# Side-chain replacements in a minibinder against a Catenulispora chagasin-domain protein

The target is the proteinase inhibitor I42 chagasin domain-containing protein from Catenulispora.

Target sequence: MPSEPHPTTSKPGVPPPPSGPATCLSGTFSVVYPATDNPVRSACVHMGTAVNIELLALRGVTWTPAASSDLSVATVTDEVTPPGTRHDHVTLLRPGTVTFTSASTYNPDPHGPPTRQWTLTLTIVP

Starting binder sequence: QSLLDDFSEKEIREIAKFYKKYLRRRYEEDGVDGTPTLKAIINWFKNPENRKKFLNYYYYYLQSQ

The predicted pose of the binder on its target:
């Protein structure tokens, strides 16, 4: 008679919990964009949550590093893996609300108008 | 110096439409999916670093009339 108590494992794109008192996440929160379903545009997380953003490589364009709207609330460490997927690791510094933004630009004209814009609004609670 | 101070909203919108057609052709040749929206181009022109590009396309637009 096996019993299976396992640690919680988070997967990218975990749906938000039902409305009610336990709406904020802890552990690991991951966002992947473009998404196969409706993109995640907002989330609520507890301090200490590992927050990861993955902006998938797209043909002929490049994503900018995700920019934090408030560096006193959250910062971003950025890296790129071939063929151009951007990995943005978020460090949560204190409770608050912060928005992350990125845009994709055409490779021959990287300072031109963006082809896509991405945003995520994150509410951080103790 | 604001770009909008020298040009009407209608002029800016017409130049943005002209530029969007150019971008569509270029992007299609490179297999890029989608082109910038008209709003994205207008916002991009508001940045003073992009003033030279706006003026260049305004000049070509006038020649195309």
């Amino acid at each position: 008679m096996p019993s299976e108590p396992h640690p919680t494992t988070s997967k990218p794109g975990v749906p938000p919990p039902p409305s009610g008192p336990a709406t904020c996440l802890s552990g690991t929160f991951s966002v992947v964009y473009p998404a196969t379903d409706n993109p995640v545009r907002s989330a609520c997380v507890h301090m200490g949550t590992a927050v990861n953003i993955e902006l998938l490589a797209l043909r002929g364009v490049t994503w900018t590093p995700a920019a934090s709207s408030d560096l006193s609330v959250a910062t971003v460490t950025d890296e790129v893996t071939p063929p151009g997927t951007r990995h943005d690791h978020v460090t949560l510094l204190r409770p608050g609300t912060v928005t992350f933004t990125s845009a994709s630009t055409y490779n021959p004209d990287p300072h031109g108008p963006p082809t896509r814009q991405w945003t995520l609004t994150l509410t951080i609670v103790p | 110096q604001s770009l909008l101070d020298d040009f009407s909203e209608k002029e800016i919108r017409e130049i943005a439409k002209f530029y969007k057609k150019y971008l569509r052709r270029r992007y299609e040749e490179d297999g890029v999916d989608g082109t910038p929206t008209l709003k994205a181009i207008i916002n991009w022109f508001k940045n003073p670093e992009n003033r030279k590009k706006f003026l260049n396309y305004y000049y070509y637009y006038l020649q195309s009339q």

All structures and binding effects described here are model predictions, and experiments might show something different.

## Tyr19Lys, Asp30Ser and Ile41Val

This design greatly underperforms in silico against the starting binder, which remains the baseline, the best design so far. In the baseline, binder Tyr19 and Ile41 lie against target Pro113, while binder Asp30 packs and hydrogen-bonds with target Tyr106. The variant has no reliable bound pose. Lysine lacks a ring to lay against proline, and the shorter serine and valine may not reach their partners.

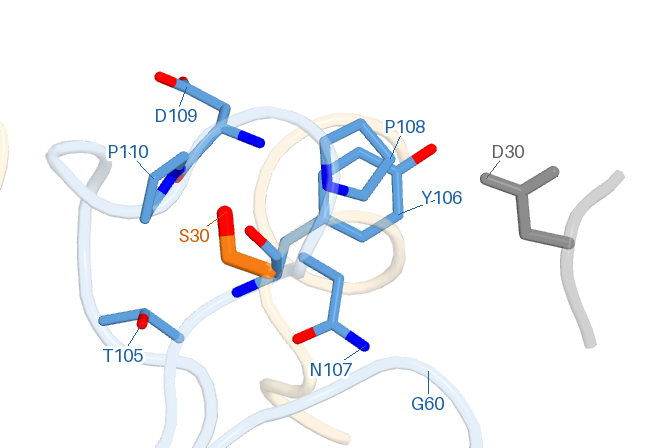
Asp30Ser near target Tyr106, overlaid on the baseline pose, with the old side chain gray, the new one orange and target residues blue. These views use one predicted model apiece and draw its polar contacts as dashes; the text follows the consensus of the predictions, so the two can differ.

## Tyr27Leu, Pro36Leu and Trp44Phe

These replacements are predicted to diminish binding sharply, leaving the placement of the binder uncertain. Binder Tyr27 normally rests on target Tyr106 and Thr115, and binder Pro36 on target Pro113 to Thr115. Binder Trp44 covers target His111 to Pro113 and hydrogen-bonds to the His111 backbone. Phenylalanine is aromatic but has no side-chain donor, which may contribute to the loss.

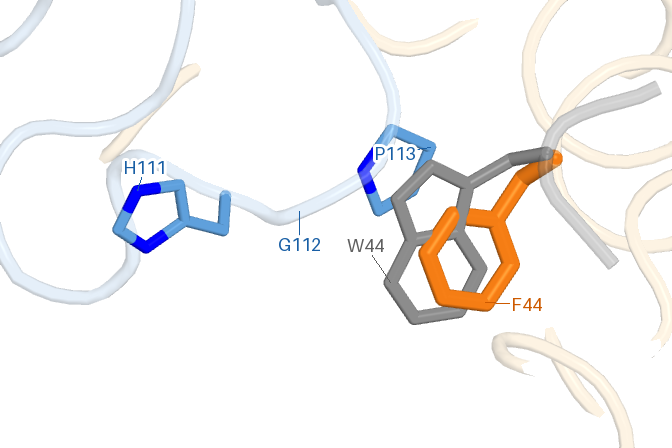
Trp44Phe beside target His111, Gly112 and Pro113, overlaid on the baseline pose.

## Arg26Ser, Pro36Asp and Ile41Val

In silico, the design underperforms by a wide margin and yields no dependable complex. Serine removes most of binder Arg26, which packs against target Tyr106. Aspartate at binder position 36 would bring a charge to the largely nonpolar target Pro113 and Pro114, just as valine trims the neighboring contact from binder Ile41.

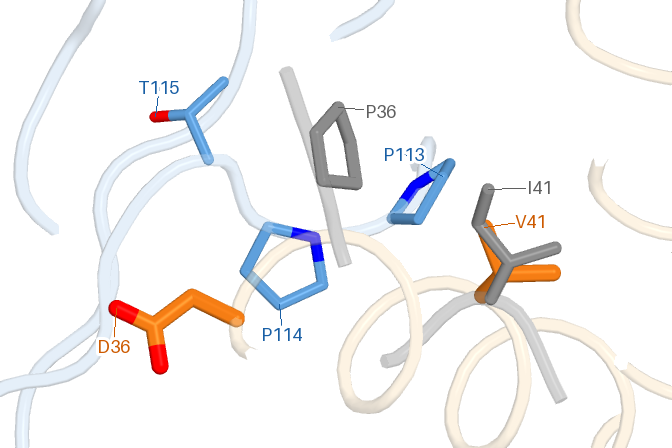
Pro36Asp and Ile41Val near target Pro113, Pro114 and Thr115, overlaid on the baseline pose.

## Asp30Glu, Gly31Tyr and Asp33Trp

Predicted binding diminishes greatly, and no pose can be assigned with confidence. Tryptophan cannot reproduce the salt bridge from binder Asp33 to target Arg116, and the longer glutamate may misalign the hydrogen bond to target Tyr106. Binder Gly31, which only grazes target Arg59, may also give the loop a backbone shape that tyrosine disfavors.

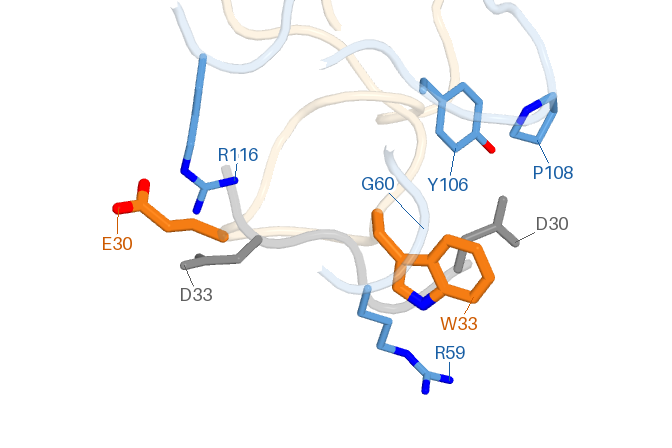
Asp33Trp and Asp30Glu with target Arg59, Tyr106 and Arg116, overlaid on the baseline pose.

## Gly34Glu, Thr35Tyr and Lys39Glu

The design strongly outperforms the baseline in silico, and all three replacements are carried forward. Binder Gly34 has no stable contact, whereas glutamate at this loop position packs against target Val61 and Thr115 and forms a salt bridge with target Arg116. Binder Asp33 gives up its own bridge to that arginine, and binder Leu23 comes to rest on target Pro113.

Binder Tyr35 only brushes target Thr115, as the threonine does, and position 39 in helix 2 has no steady contact with either side chain. Glu34 is therefore the likeliest source of the gain, although it is not tested alone. Its methylene groups can pack against the target's strands while its carboxylate reaches the arginine.

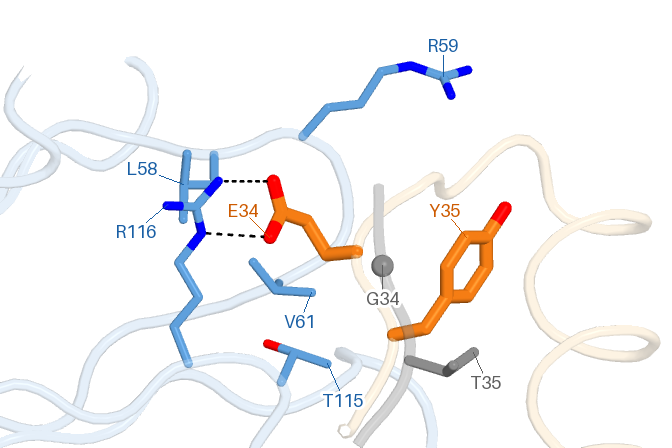
Gly34Glu and Thr35Tyr with target Val61, Thr115 and Arg116.

## Arg26Tyr, Asp30Glu and Ala40His

Against the new baseline, this combination is predicted to diminish binding severely, and its pose is unresolved. Binder Arg26 and Asp30 both contact target Tyr106, so a rigid ring and a longer acid could disturb that site together. Binder Ala40 sits at the edge of target Pro113 and Pro114, where histidine may lack room.

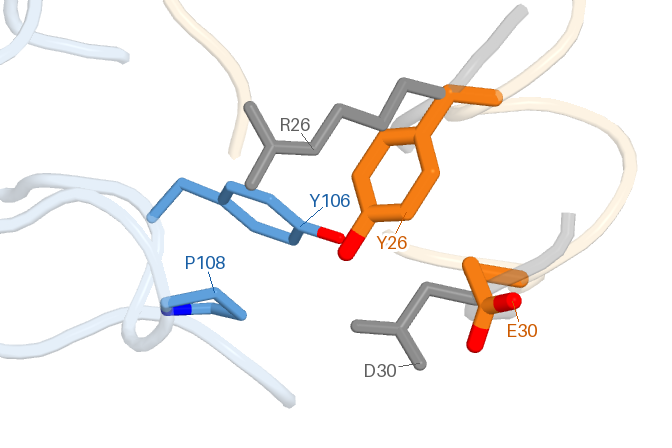
Asp30Glu and Arg26Tyr near target Tyr106 and Pro108, overlaid on the baseline pose.

## Asp30Asn, Val32Gln and Glu34Arg

A large predicted drop in binding follows, with no trustworthy pose. Arginine at binder position 34 would face target Arg116 with a like charge in place of a salt bridge. Glutamine makes the contact of binder Val32 with target Gly60 and Tyr106 more polar, and asparagine may accept the tyrosine's hydrogen bond less well than binder Asp30.

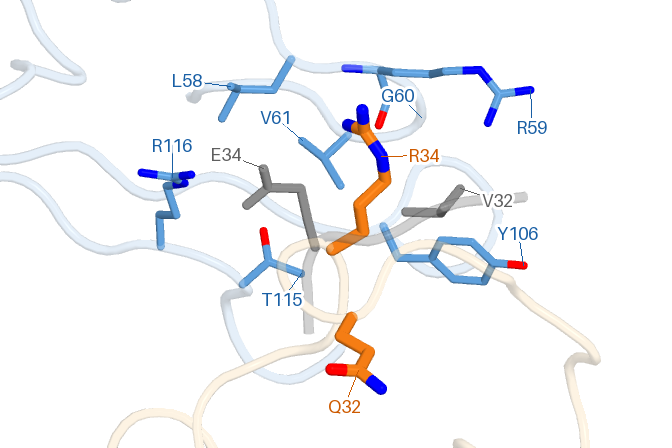
Glu34Arg and Val32Gln with target Gly60, Tyr106 and Arg116, overlaid on the baseline pose.

## Leu23Tyr, Gly31Ile and Pro36Lys

This variant underperforms badly in silico and does not settle convincingly on the target. Binder Leu23 and Pro36 both pack on target Pro113, which may accommodate a bulky ring or a charged chain poorly. The backbone of binder Gly31 hydrogen-bonds to target Arg59, and a branched isoleucine could distort that part of the loop.

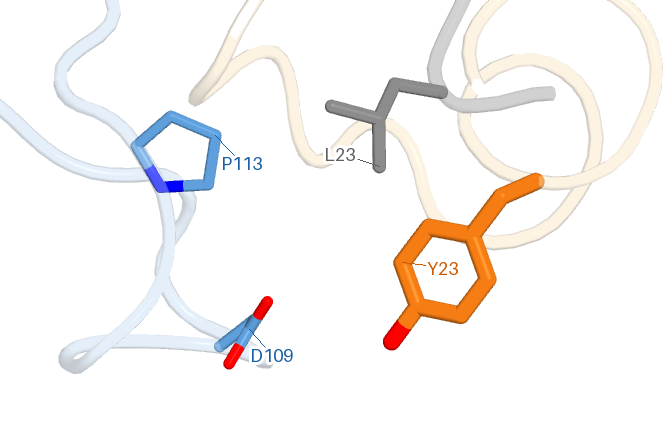
Leu23Tyr near target Asp109 and Pro113, overlaid on the baseline pose.

## Leu23Phe, Arg26Tyr and Glu34Tyr

The replacements are predicted to diminish binding greatly, although a bound pose persists. Binder Phe23 loses the leucine's contact with target Pro113, and binder Tyr26 exchanges packing on target Tyr106 for a hydrogen bond involving the backbone. Binder Tyr34 lies against target Leu58 and Arg116, without the salt bridge or the packing on target Val61 and Thr115. The new contacts apparently do not compensate for those lost.

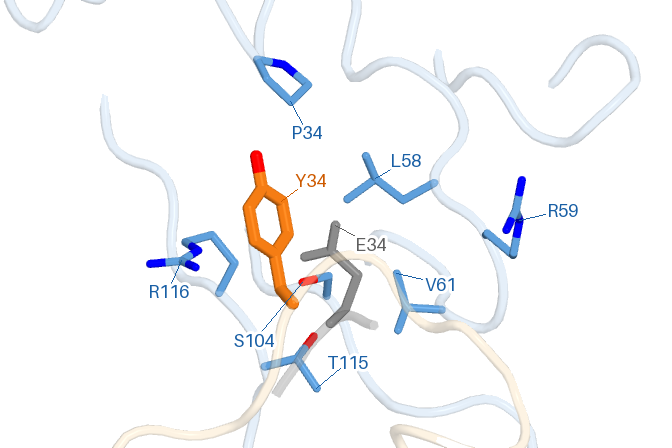
Glu34Tyr among target Leu58, Val61, Thr115 and Arg116.

## Phe18Ser, Tyr35Gln and Lys53Tyr

This design outperforms in silico and becomes the baseline, keeping all three replacements. Binder position 18 in helix 1 has no stable target contact before or after, and binder Gln35 skims target Thr115 as the tyrosine does. In helix 3, Tyr53 lightly touches target His111, whereas the lysine has no steady partner in the preceding baseline. Binder Pro36 loses its packing on target Pro114. These small changes in contact do not explain the gain.

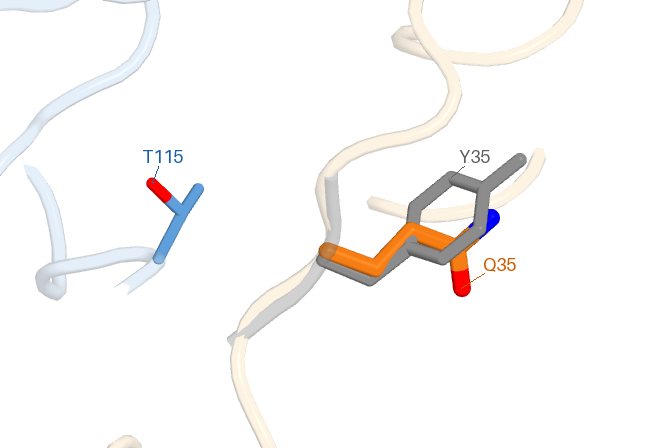
Tyr35Gln beside target Thr115.

## Tyr19His, Tyr27Trp and Glu34Arg

Binding is predicted to diminish markedly, and the model cannot place the binder reliably. Binder Glu34, now also packed against target Leu58, again undergoes a charge reversal opposite target Arg116. In helix 1, histidine offers target Pro113 a smaller, more polar ring, while tryptophan may crowd target Tyr106.

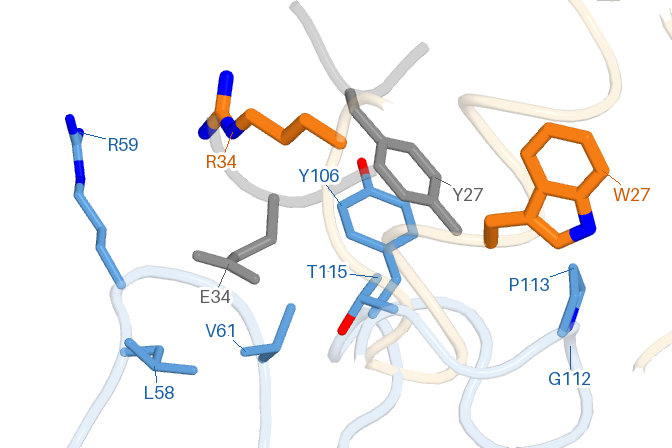
Glu34Arg and Tyr27Trp with target Val61, Tyr106 and Thr115, overlaid on the baseline pose.

## Tyr27Val, Gln35His and Tyr53Gln

The design heavily underperforms the baseline in silico and has no well-defined pose. Binder Gln35 and Tyr53 make only glancing contacts, with target Thr115 and His111 respectively. Suspicion therefore falls mainly on binder position 27, where valine may be too short to replace the ring packed against target Tyr106.

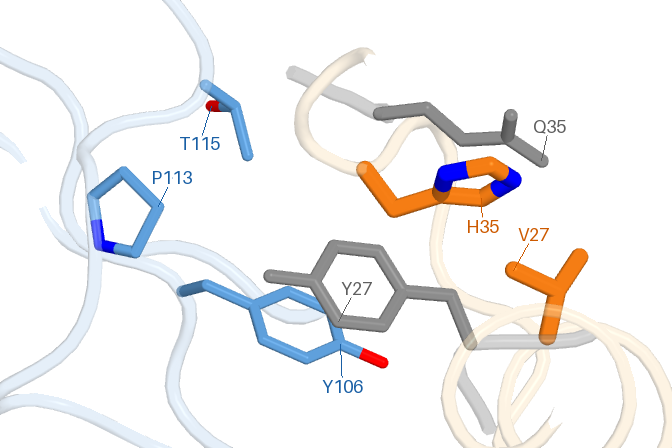
Tyr27Val and Gln35His near target Tyr106, Pro113 and Thr115.

## Tyr27Ile, Glu34Ile and Trp44Tyr

Together these are predicted to diminish binding substantially, with the bound arrangement left in doubt. The isoleucines remove the binder's aromatic contact with target Tyr106 and its salt bridge to target Arg116. Tyrosine at binder position 44 can donate a hydrogen bond, but its hydroxyl sits differently from the indole nitrogen and may miss the backbone of target His111.

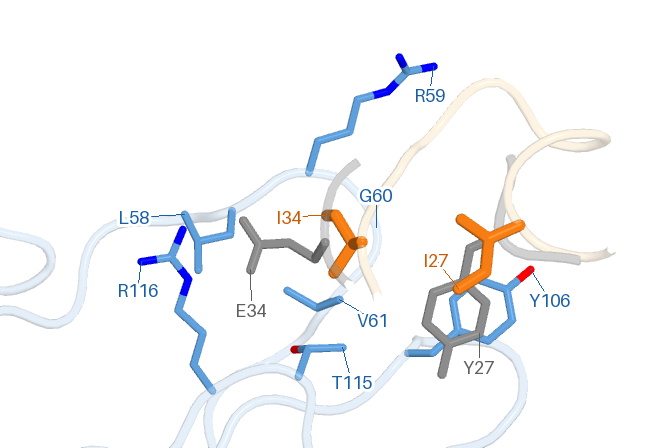
Glu34Ile and Tyr27Ile with target Val61, Tyr106 and Arg116, overlaid on the baseline pose.

## Arg26Ile, Tyr27Val and Val32Glu

In silico, this variant underperforms considerably, and no credible pose emerges. Binder Arg26 now only grazes target Tyr106, Pro108 and Asp109, so the other replacements may matter more. Both affect packing on target Tyr106: binder position 27 loses its ring, and position 32 acquires a charge where valine fits against the tyrosine and target Gly60.

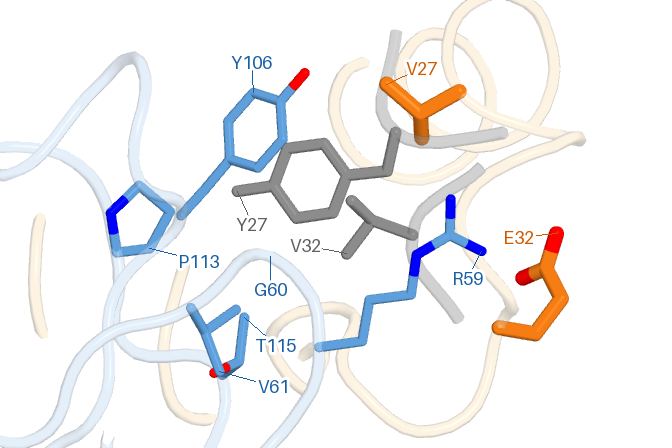
Tyr27Val and Val32Glu near target Gly60 and Tyr106, overlaid on the baseline pose.

## Tyr19His, Leu23Gly and Arg26Pro

The predicted effect is greatly diminished binding, without a secure pose. Binder Tyr19 and Leu23 both cover target Pro113, and histidine and glycine offer less nonpolar surface. Glycine and proline also tend to destabilize helices, so helix 1 itself may suffer.

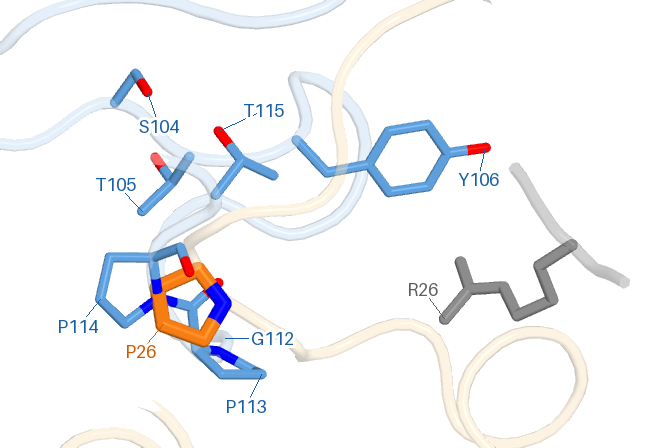
Arg26Pro near target Tyr106 and Pro113, overlaid on the baseline pose.

## Tyr27Leu, Gly31Asp and Tyr53Thr

Although it retains a bound pose, the design underperforms by far in silico. Binder Leu27 still packs on target Tyr106, and binder Thr53 makes fuller contact with target His111. Binder Asp31 lies against target Arg59, but the glycine's backbone hydrogen bond is gone and no salt bridge replaces it.

Elsewhere, binder Arg26 gains packing on target Tyr106, and binder Glu34 shifts its packing from target Val61 to Arg116. A rearranged loop may contribute, but the contacts do not clearly account for so large a loss.

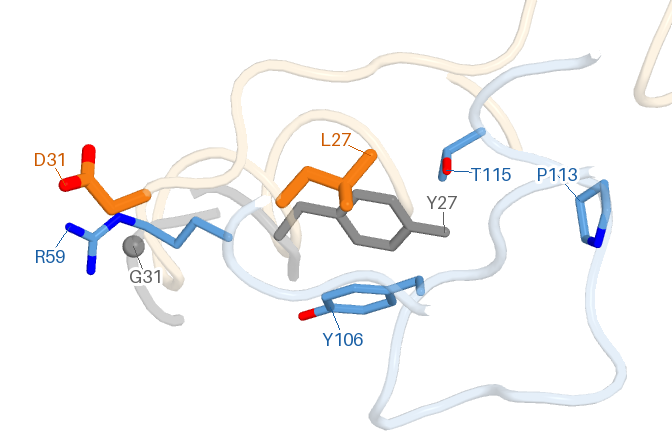
Tyr27Leu and Gly31Asp with target Arg59 and Tyr106.

## Glu34Gly, Gln35Gly and Tyr53Lys

These replacements are predicted to diminish binding steeply. Binder Gly34 merely brushes target Arg116, losing the salt bridge and the packing on target Leu58, Val61 and Thr115. Binder Gly35 still skims Thr115, but binder Pro36 no longer packs there, and binder Gly31 loses its hydrogen bond to target Arg59. The adjacent glycines may loosen the whole loop. Binder Lys53 forms a salt bridge with target Asp109, which does not rescue the design.

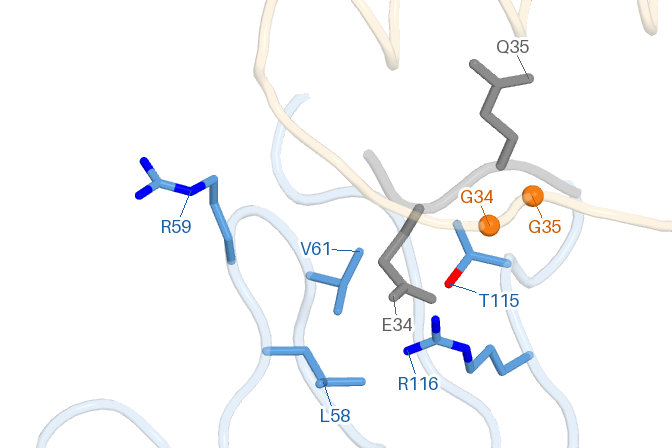
Glu34Gly and Gln35Gly near target Val61, Thr115 and Arg116.

## Ala40Glu, Trp44Gln and Asn50Thr

The variant falls far below the baseline in silico, and its position on the target is uncertain. Glutamine can donate a hydrogen bond but lacks the broad face that binder Trp44 lays over target Gly112 and Pro113. Glutamate at binder position 40 adds charge beside target Pro113 and Pro114. Binder Asn50 has only a marginal contact with target His111 to lose.

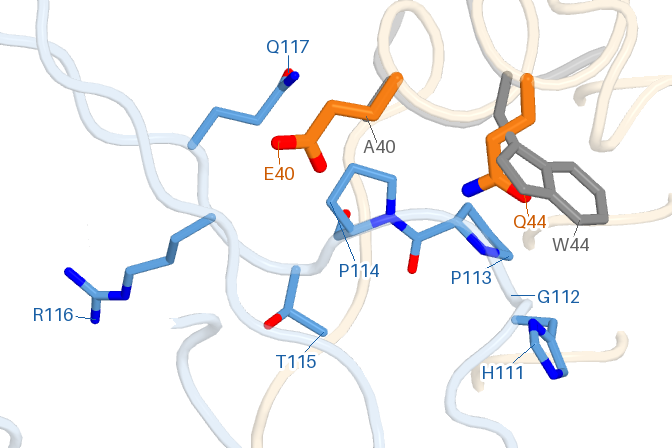
Trp44Gln and Ala40Glu along target His111 to Pro114, overlaid on the baseline pose.

## Val32Tyr, Gln35Asn and Trp44Ile

A pronounced loss of binding is predicted, again without a reliable complex. Tyrosine may be too large for the space binder Val32 fills against target Gly60 and Tyr106. Isoleucine lacks both the flat ring of binder Trp44 and its donor for the target His111 backbone. Shortening binder Gln35, which hardly meets target Thr115, seems less consequential.

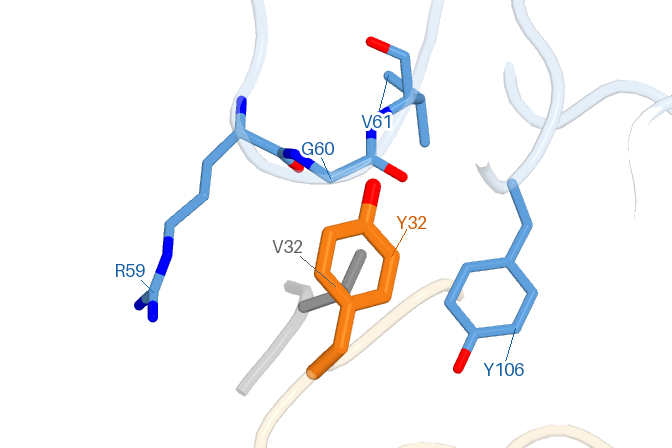
Val32Tyr near target Gly60 and Tyr106, overlaid on the baseline pose.

## Requirements of the target surface

The best design carries Phe18Ser, Gly34Glu, Thr35Gln (by way of tyrosine), Lys39Glu and Lys53Tyr. It far outperforms the starting binder in silico, and its interface is predicted with confidence.

Final binder sequence: QSLLDDFSEKEIREIAKSYKKYLRRRYEEDGVDEQPTLEAIINWFKNPENRKYFLNYYYYYLQSQ

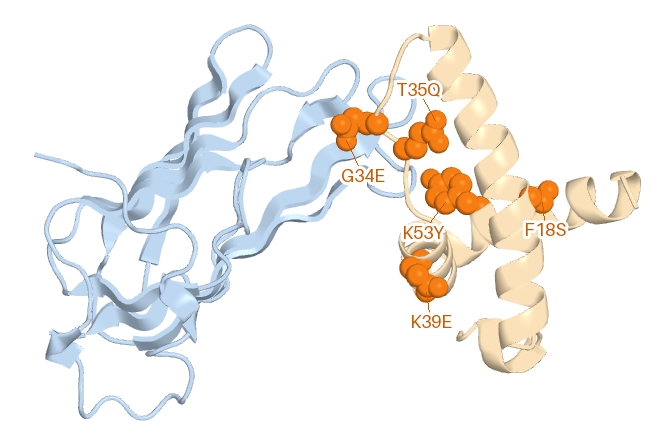
The final complex, with the target pale blue, the binder pale orange and side chains that differ from the start as orange spheres.

Because every design combines replacements, preferences at individual positions remain inferences. The predictions favor nonpolar cover for target Pro113, supplied by binder Tyr19, Leu23, Pro36, Ile41 and Trp44, with the tryptophan also hydrogen-bonding to the backbone of target His111. Around target Tyr106, they favor an aromatic Tyr27, a compact hydrophobic Val32 and a short hydrogen-bond acceptor, Asp30. In the binder loop, they favor Gly31 for its backbone bond to target Arg59, and Glu34, which packs on target Leu58, Val61 and Thr115 while pairing with Arg116.

Designs fare poorly in the predictions when they remove or reverse the charge at binder position 34, replace Tyr27 or Trp44, add bulk at positions 31 and 32, bring charge against the target's prolines, or put helix-breaking residues in helix 1. Binder positions 18, 35, 39 and 53 contact the target little and appear more open to change.